# Mutating a nanobody against a Lecanorineae GrpB family protein

The surface this nanobody covers is a stretch of helix, the loop that follows it and the start of a strand, with a proline from another loop nearby. It belongs to a GrpB family protein from Lecanorineae and offers a mix of aromatic, aliphatic and polar side chains.

Target sequence: MEIWIYEYQASWPSDFEAIKSELAFDLALGQATYLTIEHVGSTAVPGLIGKNVIDILIVIPSADFHAGVLTRFKEALMCGEKQGGYYYLGNGGVQGRWSFKLHPCEPGLARVERHVYVAAEGSMPHRNYLALRDTLRVEPGLRDEYGAVKLEASVGEYDNVMQYATKKNGIVRKILRKAGWSEEEVDEKEAQAVKDWPRGLEI

Starting nanobody: QVQLVETGGGLVQPGGSLRLSCTASGFTFSSYAMTWYRQAPGKQRELVAVINYDGSRTNYTDSVRGRFTISRDNTKNMVYLQMNSLKPEDTAVYYCNVNKAGSWGQGTQVTVSS

Backbone model:
Amino acid sequence: MEIWIYEYQASWPSDFEAIKSELAFDLALGQATYLTIEHVGSTAVPGLIGKNVIDILIVIPSADFHAGVLTRFKEALMCGEKQGGYYYLGNGGVQGRWSFKLHPCEPGLARVERHVYVAAEGSMPHRNYLALRDTLRVEPGLRDEYGAVKLEASVGEYDNVMQYATKKNGIVRKILRKAGWSEEEVDEKEAQAVKDWPRGLEI
Amino acid sequence: QVQLVETGGGLVQPGGSLRLSCTASGFTFSSYAMTWYRQAPGKQRELVAVINYDGSRTNYTDSVRGRFTISRDNTKNMVYLQMNSLKPEDTAVYYCNVNKAGSWGQGTQVTVSS
């Protein structure tokens, strides 16, 4: 099994800025409005190992998180079946999130891999992404601990997805508690992930 | 707080030209795409032009393509709309926007009439 974990790449901030500018143009052209476009995930944390995938969170007003606005985002981001645009993946296993991935490019057209998420302001995904990013940016010990769990997962050290999830939840709990989340808030976040799990997990 | 102030509108004869300006504040202007919209009496506000953060990409609605040019100056936090070969159907209130929720300026009136 190949290992796809990278040491932090100095290019990741500029990769994000380039993708953000592409998104901002396409959203404006498609008349889709948003509050912010955030660099999130491992590539947003200097010194953290991770997949070479730029994770992006588009934050929208909570009143806009419904099917009508989702259609507008689809129209703005999905450029057609043959183009290097996005396709919609539902929530991708996380409640309160719209997930978009880049269509496979035509041969000869290389684009930085990215995952684009949309979430309501103040929702669990929004708060979770920012709390993780912002805490890990200033907590090298937690950053390195999180990196170790990811590395262990990448080399196939876990017997099943539940064993990996338990280890990951342990470090994520530490990070969120450091960010000021209550035990109840962390419990709620963990419970939401489990709700989406049974359908996609047959290990 | 996002603030958008449009200027440069006026009365002009068909075939004439106008240059609209928009001063933007309350956000990191150089990081965002900017738009021009227009709204004619009794009609919905419609997209006119889009420009990306550094000005390297633009797009236009079909009815203005080739006649209108959007541009920006990131050192002054301004976006512009050069309108040439104006037609009576271009009569509208013109607005700039950043496509961030909840933010519109007063607009500037453009009237194309003999």

All structures and effects described here are a model's predictions, plausible but untested by experiment. Residues are numbered sequentially along each chain, not by an antibody scheme. Each candidate is made from the best design so far, the baseline, and compared with it. The first baseline is the starting nanobody, which the model cannot place reliably on the target.

## Y32E and N99L

Y32E in CDR1 with N99L in CDR3 is predicted to diminish binding. An aromatic ring becomes an acid, and a polar amide becomes a hydrophobe. Neither design docks convincingly, so there are no trustworthy contacts to explain the loss, and the starting sequence stays.

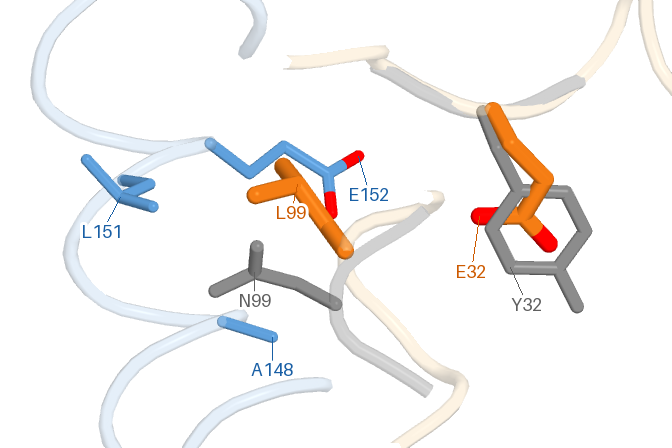
N99L and Y32E near target A148, L151 and E152, with the old binder laid onto the new pose, old side chains in gray, new ones in orange and target residues in blue. Dashes in these pictures mark polar contacts in a single prediction; the text counts only contacts that most of the models share.

## N59M and V98W

The candidate carrying N59M in CDR2 and V98W in CDR3 is predicted to bind worse. Both mutations add hydrophobic bulk, but the placement remains uncertain and neither can be singled out. Both are dropped.

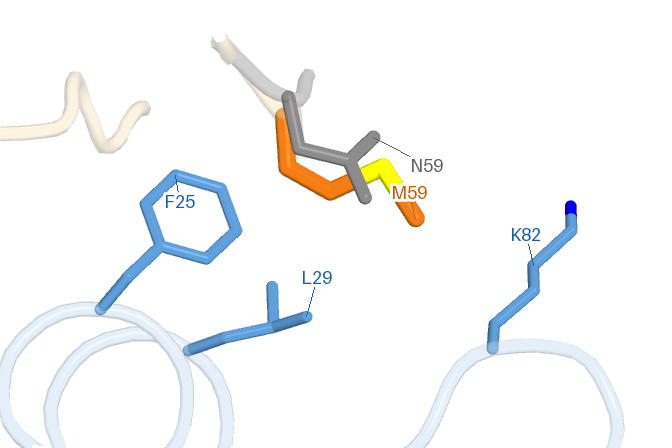
N59M with target F25, L29 and K82.

## I51V

I51V in CDR2 is predicted to boost binding and is carried forward. The nanobody now has a credible position, in which V51 just grazes F25 on the target helix. So slight a contact hardly explains the gain, and its cause remains unclear.

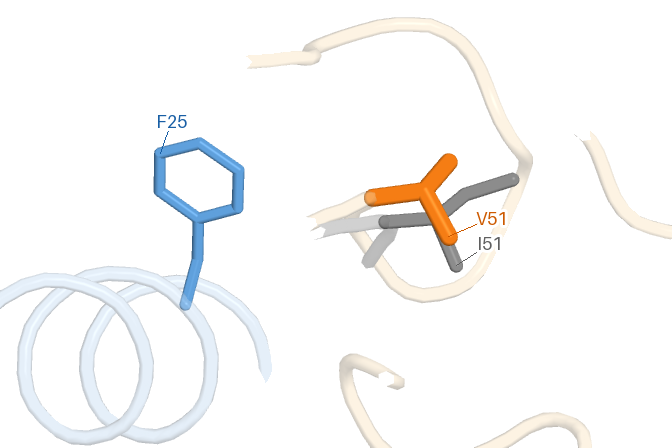
I51V beside target F25.

## Y32F

Y32F is predicted to destabilize the complex severely. In the baseline, binder Y32 lies against target K20 and Y34. Phenylalanine keeps the ring and loses only the hydroxyl, yet the model can no longer place the binder reliably. A polar tip may matter in this particular background, and tyrosine stays.

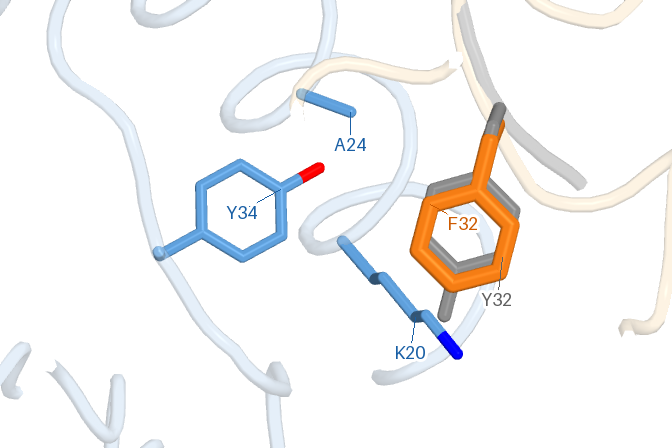
Y32F with target K20, A24 and Y34.

## T58V

T58V in CDR2 is predicted to leave binding about the same. It exchanges a hydroxyl for a methyl group on a side chain of similar shape, and either residue only brushes target F25. The position looks peripheral, and the baseline is retained.

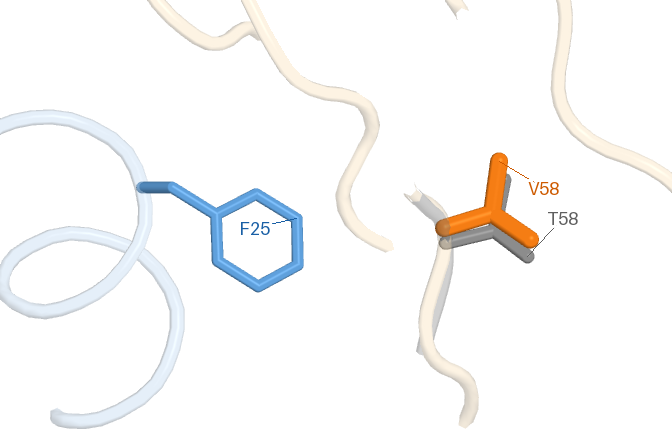
T58V beside target F25.

## N52W and N99W

Together, N52W in CDR2 and N99W in CDR3 are predicted to diminish binding sharply. Binder N52 leans on target F25, while N99 sits against target A28 and hydrogen-bonds to the backbone of target A32. With two tryptophans in their place, there is no dependable docking position. The large rings probably cannot fit where the compact amides do, although either mutation could be responsible. Neither is kept.

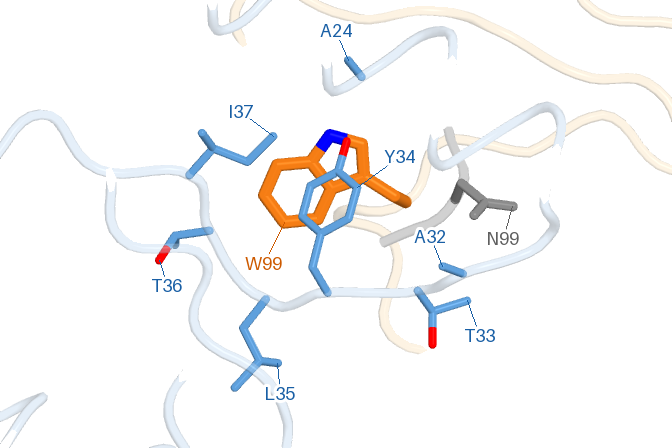
N99W with target A24, A32, T33, Y34, L35, T36 and I37, with the variant laid onto the earlier design's pose.

## R57S

With R57S in CDR2, predicted binding is essentially unchanged. Binder R57 rests on target F25 and forms a salt bridge with target D26, whereas serine makes no lasting contact. The nanobody also docks differently, so this is not a clean test of what the salt bridge is worth. Arginine is kept.

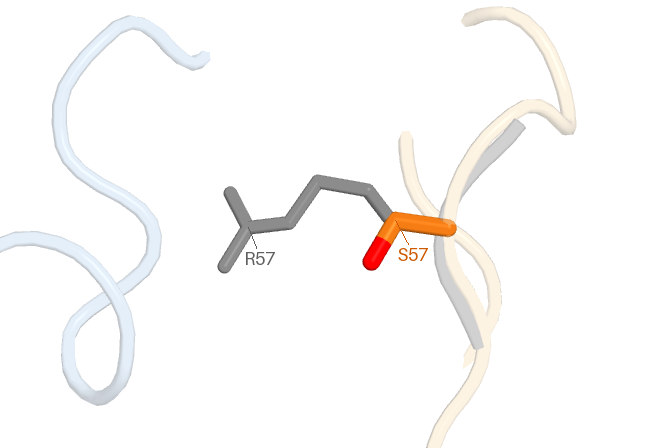
R57S, with the old binder laid onto the new pose and no target residue close enough to be drawn.

## Y32E

On its own, Y32E is predicted to boost binding greatly, and this candidate becomes the baseline. The tyrosine's packing against target K20 and Y34 gives way to a hydrogen bond between the glutamate and target Y34. Binder N99 also gains a hydrogen bond to the backbone of target L27. A carboxylate is a good hydrogen-bond acceptor, and removing the ring may also let CDR3 settle against the helix.

The same mutation was part of the first candidate, but there it came with N99L and without I51V. A mutation in an unfavorable pair can still be worth trying alone.

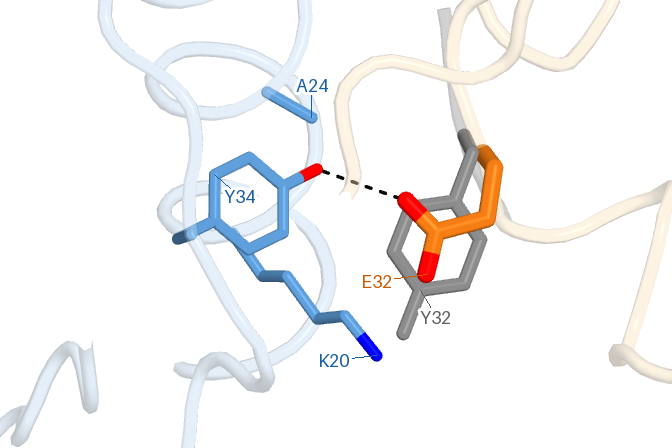
Y32E with target K20, A24 and Y34.

## E32K and N99D

The candidate with E32K and N99D is predicted to bind far worse. In the baseline, binder E32 hydrogen-bonds to target Y34, and binder N99 bonds to the backbone of target L27 and A32 while nestling among A28, T33 and Y34. The candidate has no reliable placement.

Lysine brings a positive charge near target K20. Aspartate keeps the shape of asparagine but lacks the amide group that can donate hydrogen bonds to backbone carbonyls. Either change could account for the loss, and both are discarded.

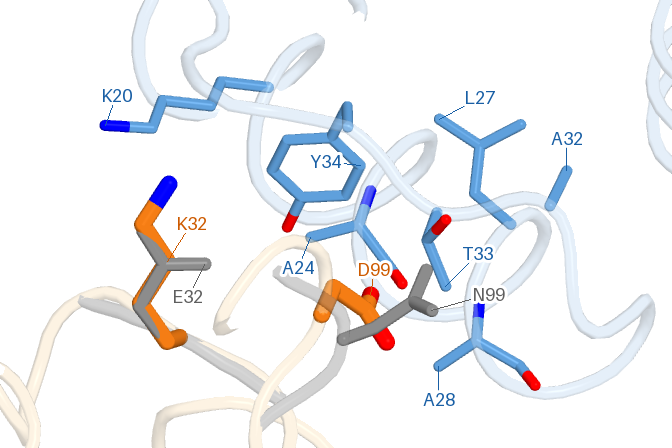
N99D and E32K with target K20, A24, L27, A28, A32, T33 and Y34, with the variant laid onto the earlier design's pose.

## N59A and A101P

N59A in CDR2 with A101P in CDR3 is predicted to stabilize the complex, and both are carried forward. Binder N59 contacts target L29, while alanine sits against both F25 and L29, a nonpolar patch that suits a methyl group.

Binder A101 makes a backbone hydrogen bond with target Y34 and touches target P61. Proline, which has no backbone NH, no longer makes that bond but lies against both L35 and P61 of the target. Added packing and a stiffer loop may outweigh the lost bond, though the two mutations cannot be credited separately.

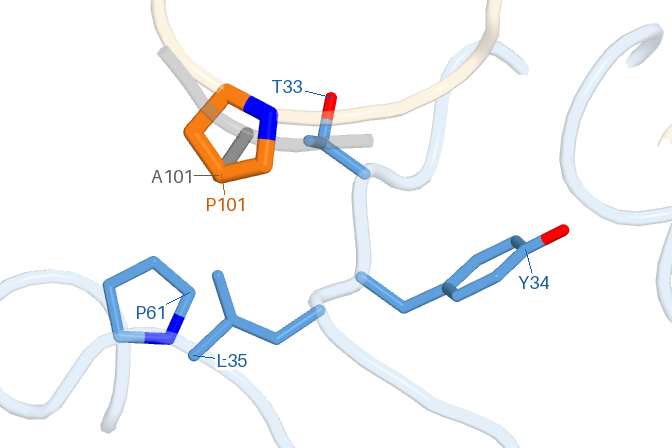
A101P with target T33, Y34, L35 and P61.

## V51I and A59H

V51I with A59H is predicted to make little difference to binding. Binder residue 51 still only skims target F25, and histidine meets target F25 and L29 just as alanine does. The earlier advantage of valine may have faded in this background, or the two mutations may offset each other. The baseline keeps V51 and A59.

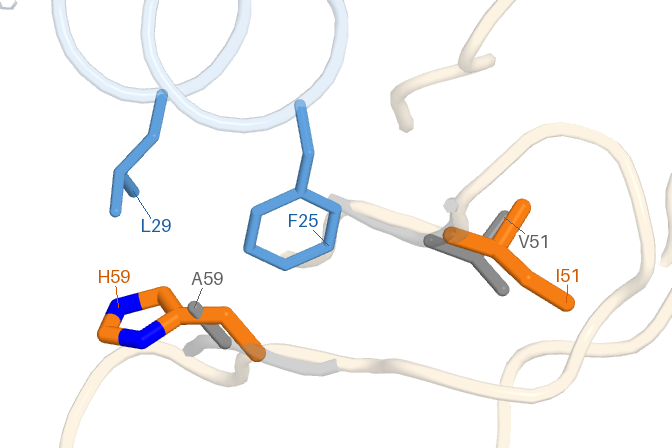
A59H and V51I with target F25 and L29.

## E32F and K100Y

With E32F in CDR1 and K100Y in CDR3, the nanobody is predicted to bind better, and both mutations join the baseline. Each trades a hydrogen bond for packing. Binder F32 lies against target Y34 where glutamate bonded to it, and binder Y100 rests on target L35 where lysine bonded to its backbone.

The effects reach CDR2. Binder N52 gains hydrogen bonds to the side chain and backbone of target S21, and binder Y53 gains one to that backbone, while binder L47 and A59 lose contact with target L29. The benefit may therefore come from adjustments across the interface as much as from either ring.

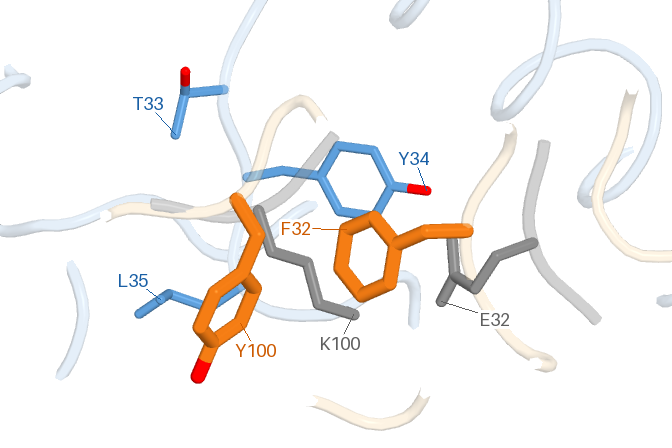
K100Y and E32F with target T33, Y34 and L35.

## F32Y

F32Y is predicted to diminish binding greatly, so phenylalanine stays. Both rings lie against target Y34, and the contacts do not explain the difference. Earlier, tyrosine was strongly favored over phenylalanine at this very position. The intervening mutations may have changed the ring's surroundings so that a hydroxyl is now hard to accommodate.

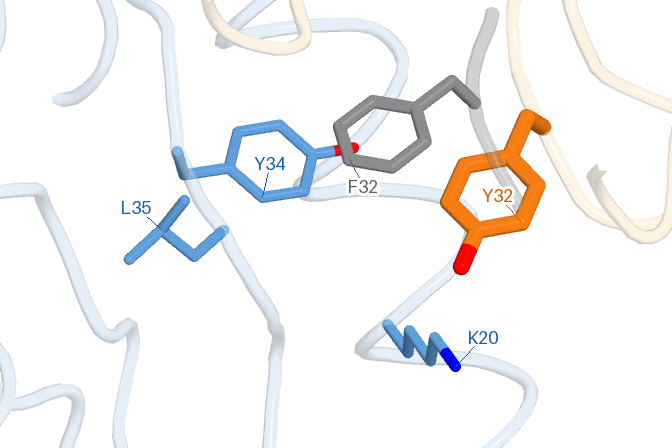
F32Y with target K20, Y34 and L35.

## F32K and N52I

Combining F32K with N52I is predicted to destabilize the complex badly. Lysine removes the ring that meets target Y34, and isoleucine cannot reproduce the side-chain hydrogen bonds that asparagine offers target S21. The model finds no convincing position for this candidate. Either loss could be the cause, and the baseline stands.

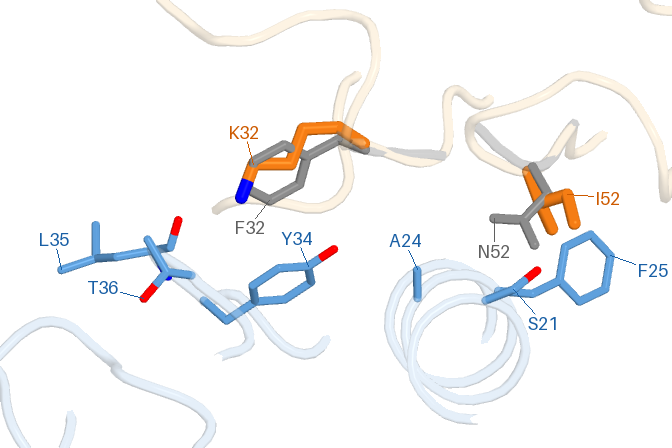
N52I and F32K with target S21, A24, F25, Y34, L35 and T36, with the variant laid onto the earlier design's pose.

## A59G

The A59G candidate is predicted to bind worse. Alanine's methyl group presses against target F25, which glycine scarcely reaches. Lost packing, perhaps along with a more flexible backbone, is the likely reason. Alanine is retained.

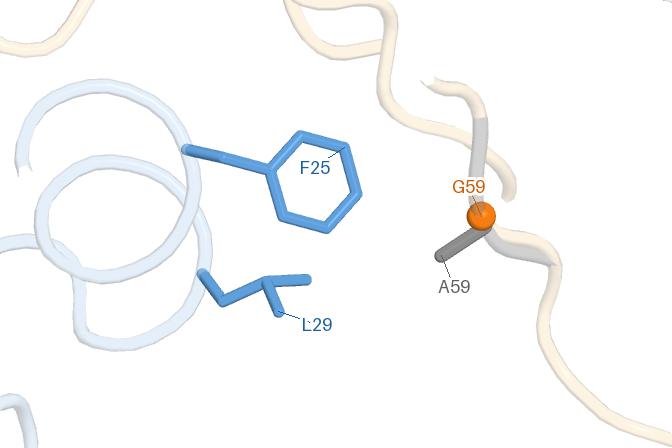
A59G with target F25 and L29.

## F32G and N99Y

F32G with N99Y is predicted to diminish binding steeply. Glycine strips away the ring beside target Y34, while tyrosine puts a bulky group where binder N99 bonds to the backbone of target L27 and A32. The placement becomes uncertain, which suggests that a ring added in CDR3 does not make up for these losses. Both mutations are dropped.

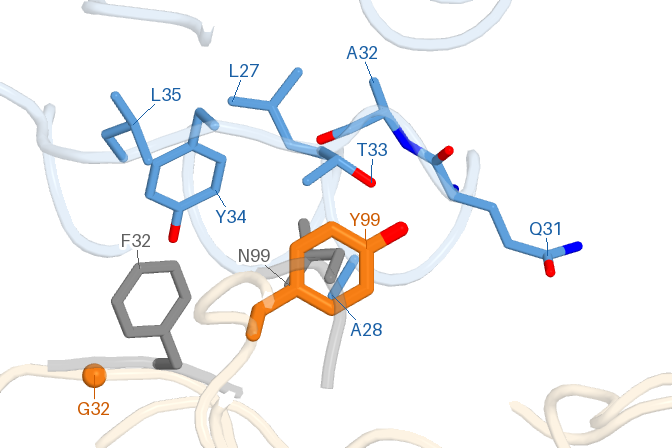
N99Y and F32G with target L27, A28, Q31, A32, T33, Y34 and L35.

## Y53H and N99P

The candidate with Y53H in CDR2 and N99P in CDR3 is predicted to bind much worse. Binder Y53 bonds to the backbone of target S21 and lies against S21 and A24, whereas histidine makes only a hydrogen bond to the serine side chain. Proline preserves the packing with target A28 and Y34 and the backbone bond to Y34, but loses the bonds to L27 and A32.

The nanobody also shifts, and its N52 loses its hydrogen bonds to target S21. Weaker anchoring of both loops probably explains the outcome, and neither mutation is kept.

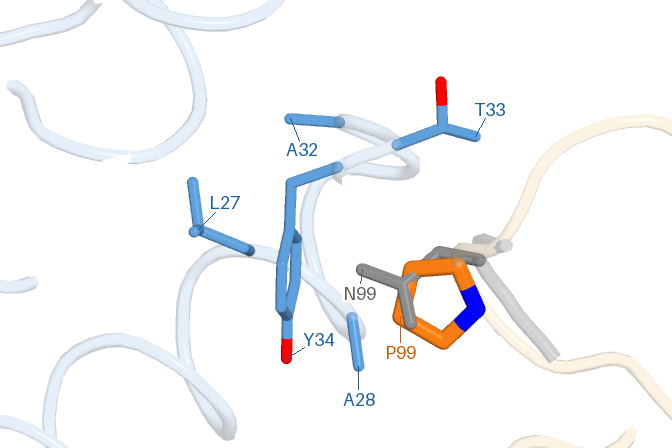
N99P with target L27, A28, A32, T33 and Y34.

## The design with Y32F, I51V, N59A, K100Y and A101P

The best design overall is the baseline established by E32F and K100Y. It differs from the start by Y32F, I51V, N59A, K100Y and A101P, is predicted to bind far better, and has an interface the model is confident about.

Final nanobody: QVQLVETGGGLVQPGGSLRLSCTASGFTFSSFAMTWYRQAPGKQRELVAVVNYDGSRTAYTDSVRGRFTISRDNTKNMVYLQMNSLKPEDTAVYYCNVNYPGSWGQGTQVTVSS

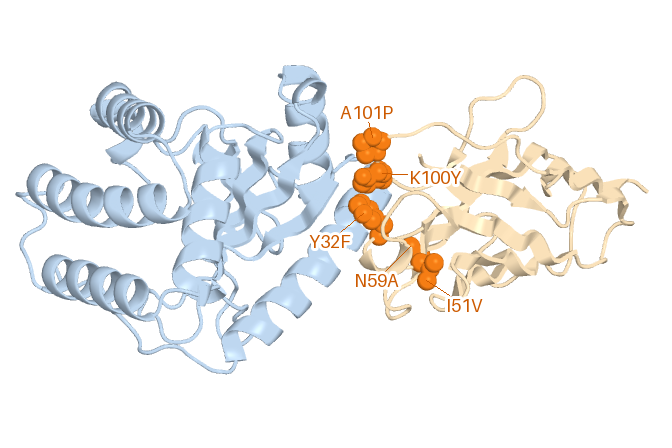
The whole final complex, with the target in pale blue, the binder in pale orange and the side chains that differ from the start as orange spheres.

## What this target wants from a binder

The predictions favor compact polar anchors surrounded by nonpolar packing. Binder N99 bonds to the target backbone at L27 and A32, while binder N52 and Y53 hold target S21. Every candidate that replaces either asparagine is predicted to bind worse, although each also carries another mutation. Bulky or nonpolar replacements look best avoided at both positions, as does an acid at 99.

Around these anchors, target F25 is covered by binder V50, N52, R57 and A59, and framework Y37 meets target Q31. Position 59 favors alanine over glycine, while the mutations tried at 57 and 58 make little predicted difference. In CDR3, the favored design sets the rings of Y100 and P101 against target L35, with the proline also reaching target T33 and P61.

Binder position 32 favors a side chain that engages target Y34, through a hydrogen bond from glutamate or, alongside Y100, through the ring of phenylalanine. Lysine and glycine appear there only in pairs predicted to bind far worse. The preference between tyrosine and phenylalanine reverses as the design changes, so this position is worth testing again whenever its surroundings are mutated.